# A minibinder on the sheet of ribosomal protein bS6

The starting design was a 74-residue minibinder that laid four strands and their loops against the sheet of its target, small ribosomal subunit protein bS6 from Clostridia.

Target sequence: MRAYECLYLVRPDIEDEAYTALVEKFNGVITSGGGEIESVDEWGKRRLAYEVRDYRDGKYILVQFSSNHEVSHEMERLMRISDDVLRFMVTRREEEK

Starting design: GSERISEKEAEELAKEALGKGYKFDSLKTINYKGEEVYRILFEDAEPKEIKKLFSIFSVIVDKDGNILVSIYLN

Predicted starting complex, target first:
Amino acid sequence: MRAYECLYLVRPDIEDEAYTALVEKFNGVITSGGGEIESVDEWGKRRLAYEVRDYRDGKYILVQFSSNHEVSHEMERLMRISDDVLRFMVTRREEEK
Amino acid sequence: GSERISEKEAEELAKEALGKGYKFDSLKTINYKGEEVYRILFEDAEPKEIKKLFSIFSVIVDKDGNILVSIYLN
């Protein structure tokens, strides 16, 4: 089990039901894979530092979780193929011990 | 711990930890590992050399004043 964080950016014009389902889908990948969600922090719609796929805004979600590598890899795979995710980054987090 | 800090104190602690170049954006309470903590967002106030994917920096401060997480924007 390793600590990860995932920051992902969702297109700002996504419908509310689709947004909720998307966030729940990614959270479910973590929990169904034996991982543990430490926090889900929705930053809301914010201005981007630069335009991404013609959007100037986007919805940020930061998830902090622990899991095996397979879960983090599946997260990246699903985000990469999602039409609603503009950008994502999964980073290993070093825990203070 | 037993000592609780205010939202203002948490913001100040987060700002001190980040140093110069960041501007306070917002604060809210979130759940982290089953406990309520302060989450503070800052924006990069000094555009550097390389464009980043994200321009927001997140700091988590617990109710005792400990900084638990600092997250970089790329």
């Amino acid at each position: 089990m390793r600590a990860y964080e995932c920051l992902y950016l969702v297109r700002p014009d996504i419908e509310d039901e689709a947004y909720t389902a998307l966030v729940e889908k990614f959270n479910g990948v973590i929990t169904s894979g034996g991982g543990e969600i430490e926090s889900v922090d929705e930053w809301g719609k914010r201005r981007l530092a630069y335009e991404v796929r013609d959007y100037r805004d986007g919805k940020y979600i930061l998830v902090q979780f622990s899991s095996n590598h397979e879960v983090s890899h599946e997260m990246e795979r699903l985000m990469r193929i999602s039409d609603d995710v503009l950008r994502f980054m999964v980073t290993r987090r070093e825990e203070e011990k | 711990g037993s000592e609780r800090i205010s939202e203002k104190e948490a913001e100040e602690l987060a700002k001190e930890a980040l140093g110069k170049g960041y501007k306070f954006d917002s604060l809210k309470t979130i759940n982290y590992k089953g406990e309520e903590v302060y989450r503070i967002l800052f924006e990069d106030a000094e555009p550097k050399e390389i464009k980043k994917l994200f321009s927001i920096f997140s700091v988590i401060v617990d109710k005792d004043g400990n900084i638990l997480v600092s997250i970089y924007l790329n």

Binder strands 1 and 2 formed salt bridges with target Asp41 and Arg46, while strands 3 and 4 and a loop covered a largely hydrophobic surface including target Leu7, Trp43 and Tyr60. All structures and outcomes here were predicted, not measured.

## Strand 1, strand 4 and the hydrophobic loop

The first variant combined K28N, K33E and I71N. Binder Lys28 had engaged target Asp41 and the Glu42 backbone, Lys33 had paired backbones with target Glu38, and Ile71 had rested on target Glu5 and Leu62. Together, the substitutions pushed predicted binding sharply downward. No reliable pose emerged, and the loss could not be assigned to any one change.

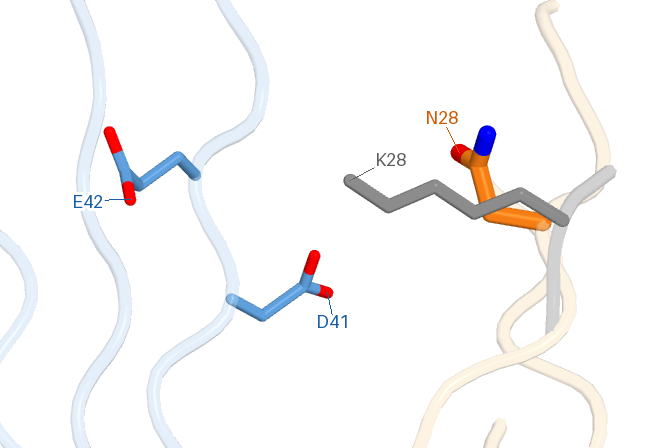
K28N overlaid on the earlier pose, with the old side chain gray, the new one orange, and target Asp41 and Glu42 blue. Throughout, dashed lines are the polar contacts of just the one model drawn; only those that persist from model to model count as bonds in the text.

L73Y replaced a strand 4 leucine that touched target Leu7 and Trp43. The prediction placed it about level with the incumbent, the best design so far, which stayed. The tyrosine kept both contacts, reached target Leu62 and hydrogen-bonded to target Glu5, without evident benefit.

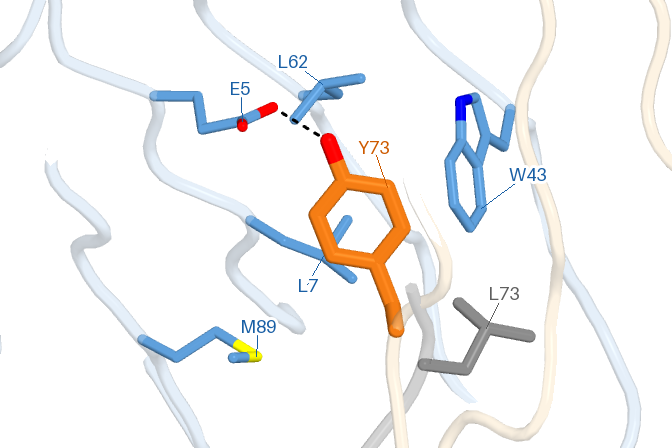
L73Y among target Glu5, Leu7, Trp43 and Leu62.

Next came L53Q, F54V and S58L. In the binder's loop, Leu53 had met target Tyr50 and Arg87, and Phe54 had met target Leu7, Leu9 and Tyr60; Ser58 on strand 3 made only glancing contact. Modelled binding deteriorated severely, leaving no dependable pose. Lost hydrophobic packing in the loop was one possible cause.

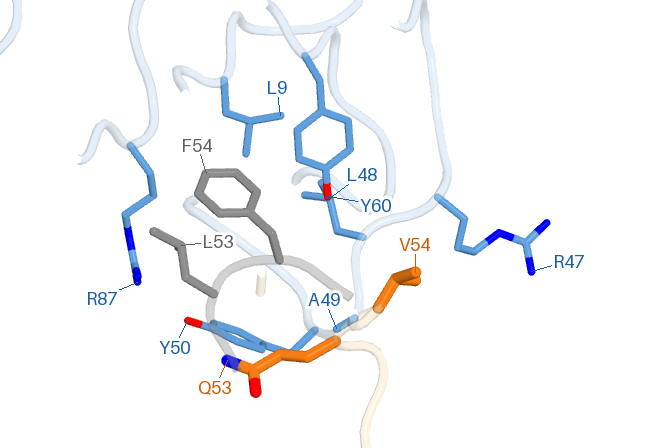
L53Q and F54V overlaid on the earlier pose near target Leu9, Tyr50, Tyr60 and Arg87.

L73K put a charge in place of the leucine beside target Leu7 and Trp43. The computed effect was about neutral, and leucine was retained. Lysine found no lasting partner, suggesting that this position contributed little in the starting pose.

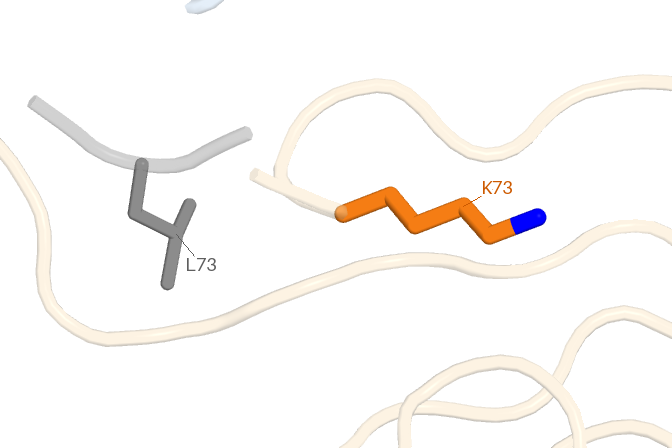
L73K, with the old binder overlaid on the new pose.

## Around target Asp41, Trp43 and Arg46

I30T, K52E and S58K were tried together. Binder Ile30 had leaned on target Asp41, Lys52 had grazed target Ala49 and Tyr50, and Ser58 had skimmed target Asp41, Trp43 and Leu62. Following these changes, the binder was expected to bind far more weakly. Its placement was uncertain, though a long lysine may have fitted poorly in the serine's space.

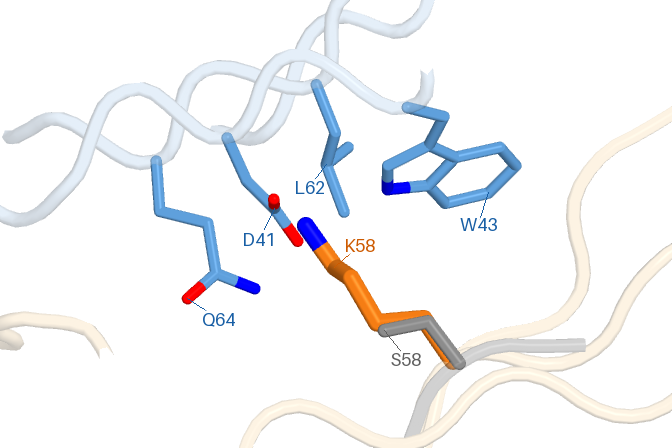
S58K overlaid on the earlier pose near target Asp41, Trp43 and Leu62.

D25Y exchanged a strand 1 aspartate that formed a salt bridge with target Arg46. It drove predicted binding steeply down, and no trustworthy pose remained. A bulky ring probably suited this polar site badly.

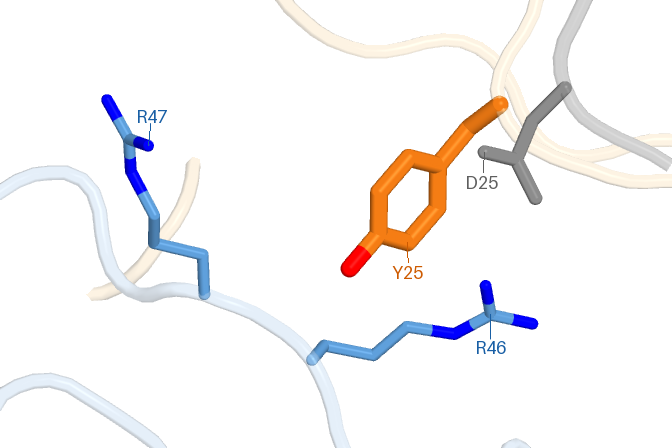
D25Y beside target Arg46 and Arg47.

Another variant joined I30P, Y32F and F54L. Binder Ile30 and Tyr32 had touched target Asp41 and Glu38, respectively, and Phe54 had covered the patch around target Leu7. Modelling placed it far below the incumbent, without a settled pose. Proline can disrupt a strand, but its effect was not isolated.

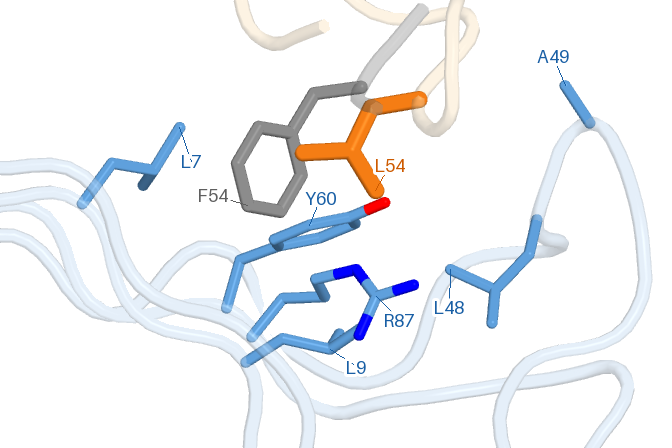
F54L near target Leu7, Leu9 and Tyr60.

D25E, L41V and K51S altered the binder's partners for target Arg46 and Trp43, plus a lysine that brushed target Tyr50. Predicted binding deteriorated, and the pose was unresolved. The first two substitutions kept their chemistry but changed side-chain length, which may have spoiled the fit.

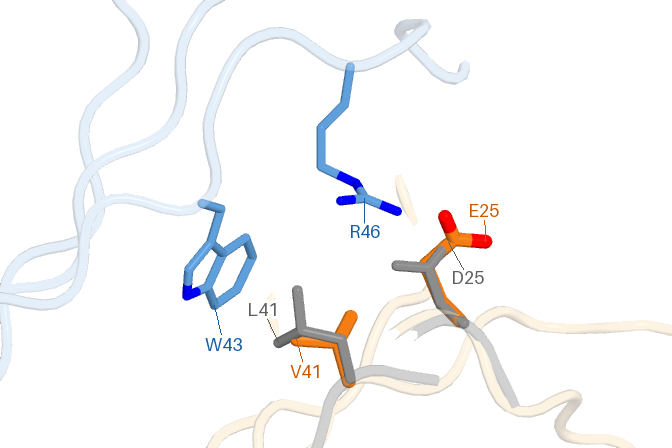
L41V and D25E overlaid on the earlier pose beside target Trp43 and Arg46.

R39I replaced the strand 2 arginine that lay against target Asp41 in a salt bridge. The computed effect was strongly unfavorable. No convincing pose was found, plausibly because isoleucine offered that carboxylate neither charge nor hydrogen bonds.

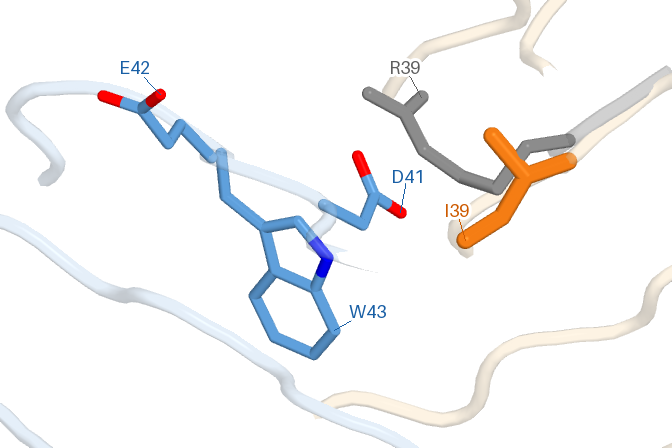
R39I overlaid on the earlier pose near target Asp41, Glu42 and Trp43.

## Facing target Gln64 and Glu5

I60Q, still on the starting design, changed a strand 3 isoleucine that scarcely reached target Gln64. Afterward, the binder was predicted to bind much more strongly, and it became the incumbent. Binder Gln60 hydrogen-bonded to target Gln64, so the gain likely came from giving that amide a polar partner.

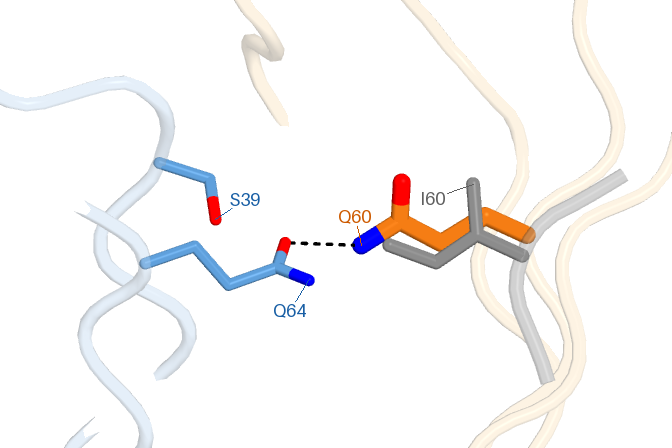
I60Q with target Ser39 and Gln64.

E3Y, D25S and L73Y were then added. In the incumbent, binder Glu3 and Leu73 had no stable target contacts, while Asp25 paired with target Arg46. The trio pushed predicted binding upward and was carried forward. The pose shifted: binder Ser25 hydrogen-bonded to target Arg46, and Tyr73 hydrogen-bonded to target Glu5 while resting on target Leu7 and Met89. Binder Arg39 gained a hydrogen bond to target Gln64, and Tyr3 remained unengaged. No single substitution could be credited, especially as L73Y alone had earlier been neutral.

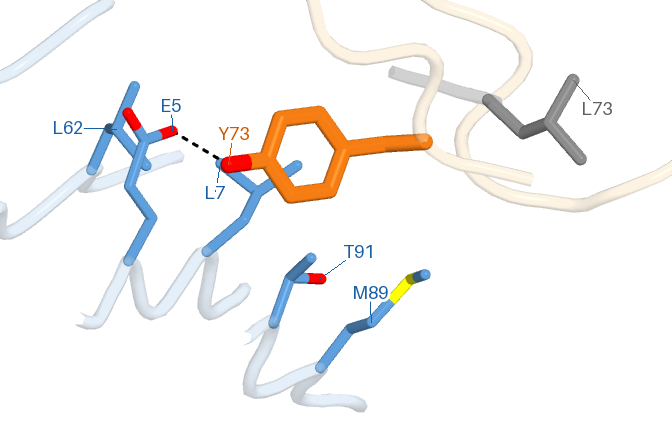
L73Y among target Glu5, Leu7 and Met89.

Y73F removed only the hydroxyl that bonded to target Glu5. The calculation put this variant well below the incumbent. Phenylalanine merely brushed target Met89, and binder Arg39 lost its bond to target Gln64. The hydroxyl apparently anchored the ring in this shifted pose, although the starting pose had not needed it.

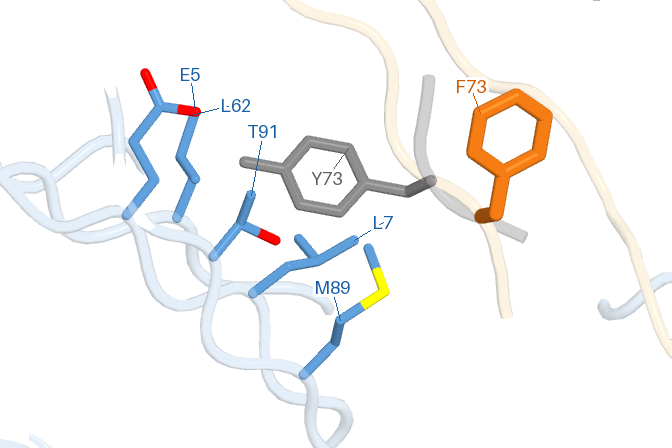
Y73F near target Glu5, Leu7 and Met89.

## Strand 1 and the rim of the interface

Y32R, K52E and Y73L came together. Binder Tyr32 had touched target Glu38 and Gln64 and hydrogen-bonded to target Arg93, Lys52 had grazed target Ala49 and Tyr50, and Tyr73 had held target Glu5. Modelled binding worsened greatly. In an altered pose, binder Arg32 formed salt bridges with target Glu38 and Glu96 but approached the like charge of target Arg93, while binder Glu52 and Leu73 made no steady contact. The new bridges seemingly could not offset the combined costs.

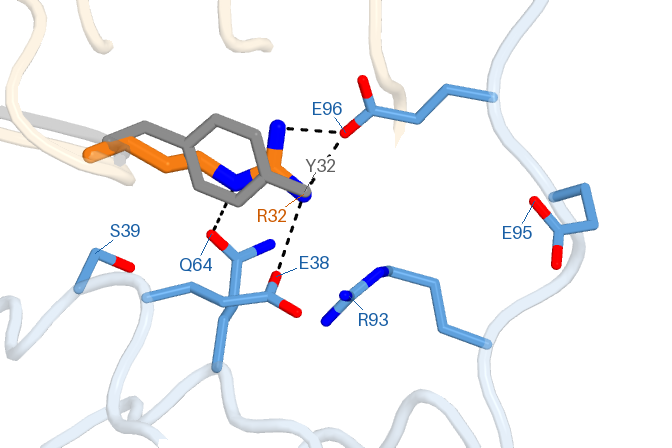
Y32R among target Glu38, Gln64, Arg93 and Glu96.

I30F, Q60E and L68F changed the binder glutamine bonded to target Gln64 and two residues in light contact, Ile30 near target Asp41 and Leu68 near target Glu96. The predicted effect was highly unfavorable, with no clear pose. Added bulk or the new negative charge could have been responsible.

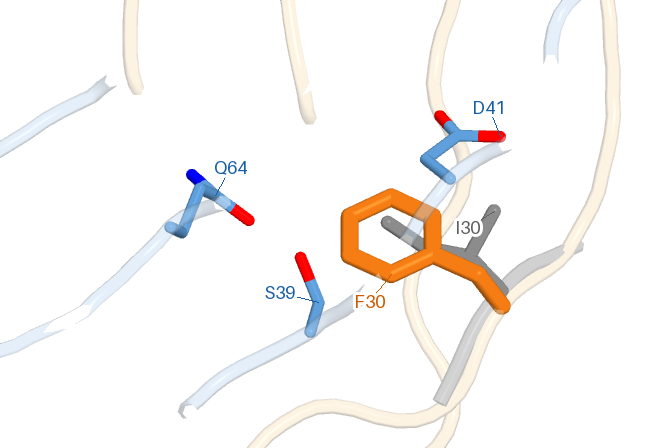
I30F overlaid on the earlier pose near target Ser39, Asp41 and Gln64.

K28Q neutralized the binder lysine that engaged target Asp41 and the Glu42 backbone. With this substitution, the binder was expected to bind much more weakly. Glutamine hardly reached either residue, suggesting that lysine's charge and length both mattered.

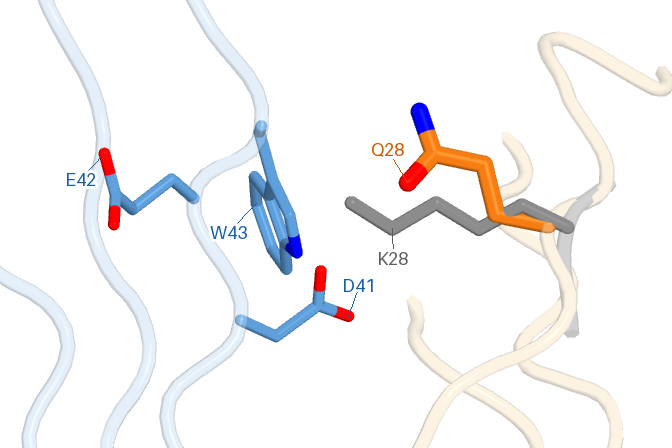
K28Q beside target Asp41, Glu42 and Trp43.

K52A trimmed the loop lysine that skimmed target Ala49 and Tyr50. It sent computed binding far downward. Alanine skimmed the same residues, so local contacts did not explain the drop. Elsewhere, binder Ser25 and Lys28 lost their hydrogen bonds to target Arg46 and Glu42, hinting at an indirect effect.

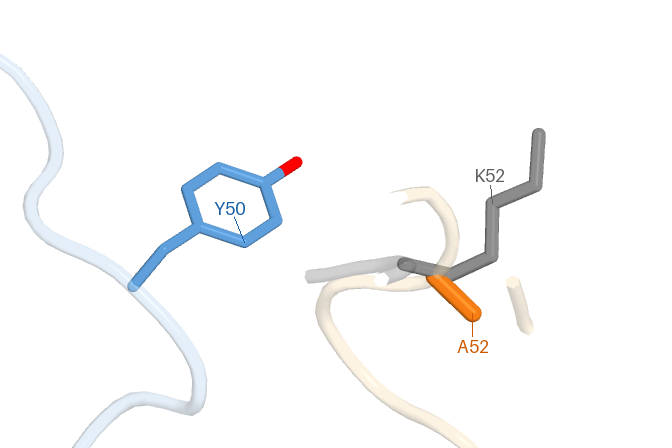
K52A beside target Tyr50.

Y32F took the hydroxyl from the binder tyrosine that bonded to target Arg93 and touched target Glu38 and Gln64. The prediction ranked it above the incumbent, and it was kept. Phenylalanine packed against all three residues, and binder Tyr73 gained contact with target Trp43. The ring therefore seemed to be the useful part, and the earlier loss involving Y32F probably reflected its companions or the different background.

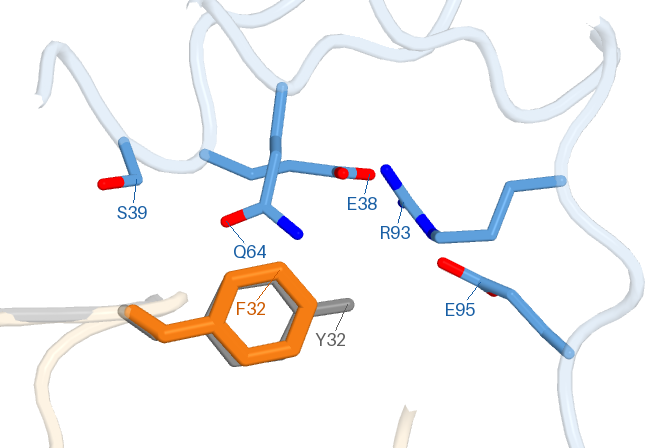
Y32F among target Glu38, Gln64 and Arg93.

## The whole interface

This last variant was the best overall. It carried E3Y, D25S, Y32F, I60Q and L73Y, and was predicted to bind far better than the start, in a confidently modelled pose.

Final design: GSYRISEKEAEELAKEALGKGYKFSSLKTINFKGEEVYRILFEDAEPKEIKKLFSIFSVQVDKDGNILVSIYYN

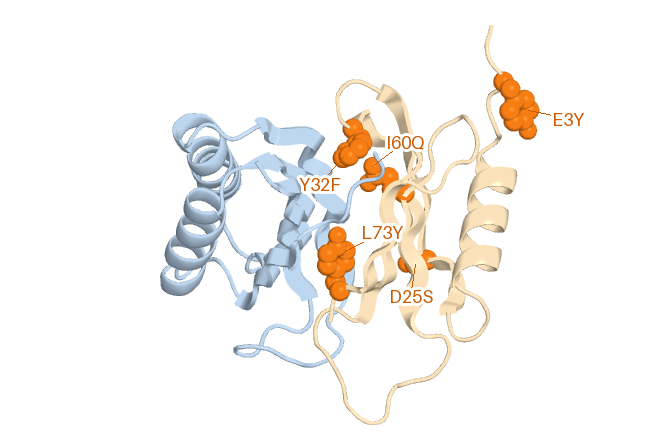
The final complex, with the target pale blue, the binder pale orange and the substituted side chains as orange spheres.

Against this target, the predictions favored long, positive side chains at binder positions 28 and 39, facing target Asp41, and glutamine at 60, facing target Gln64. Target Arg46 was served by binder Glu43 and a small polar residue at 25. The two aromatic sites differed: phenylalanine was preferred at 32, whereas 73 needed tyrosine's hydroxyl for target Glu5 once the pose had shifted.

The favored designs also kept binder Leu41 and Ile56 on target Trp43, and binder Leu53 and Phe54 around target Tyr50 and Tyr60, although none of these was varied alone. The predictions argued against neutralizing positions 28 or 39, placing a bulky ring at 25, or trimming binder Lys52, however slight its contact appeared.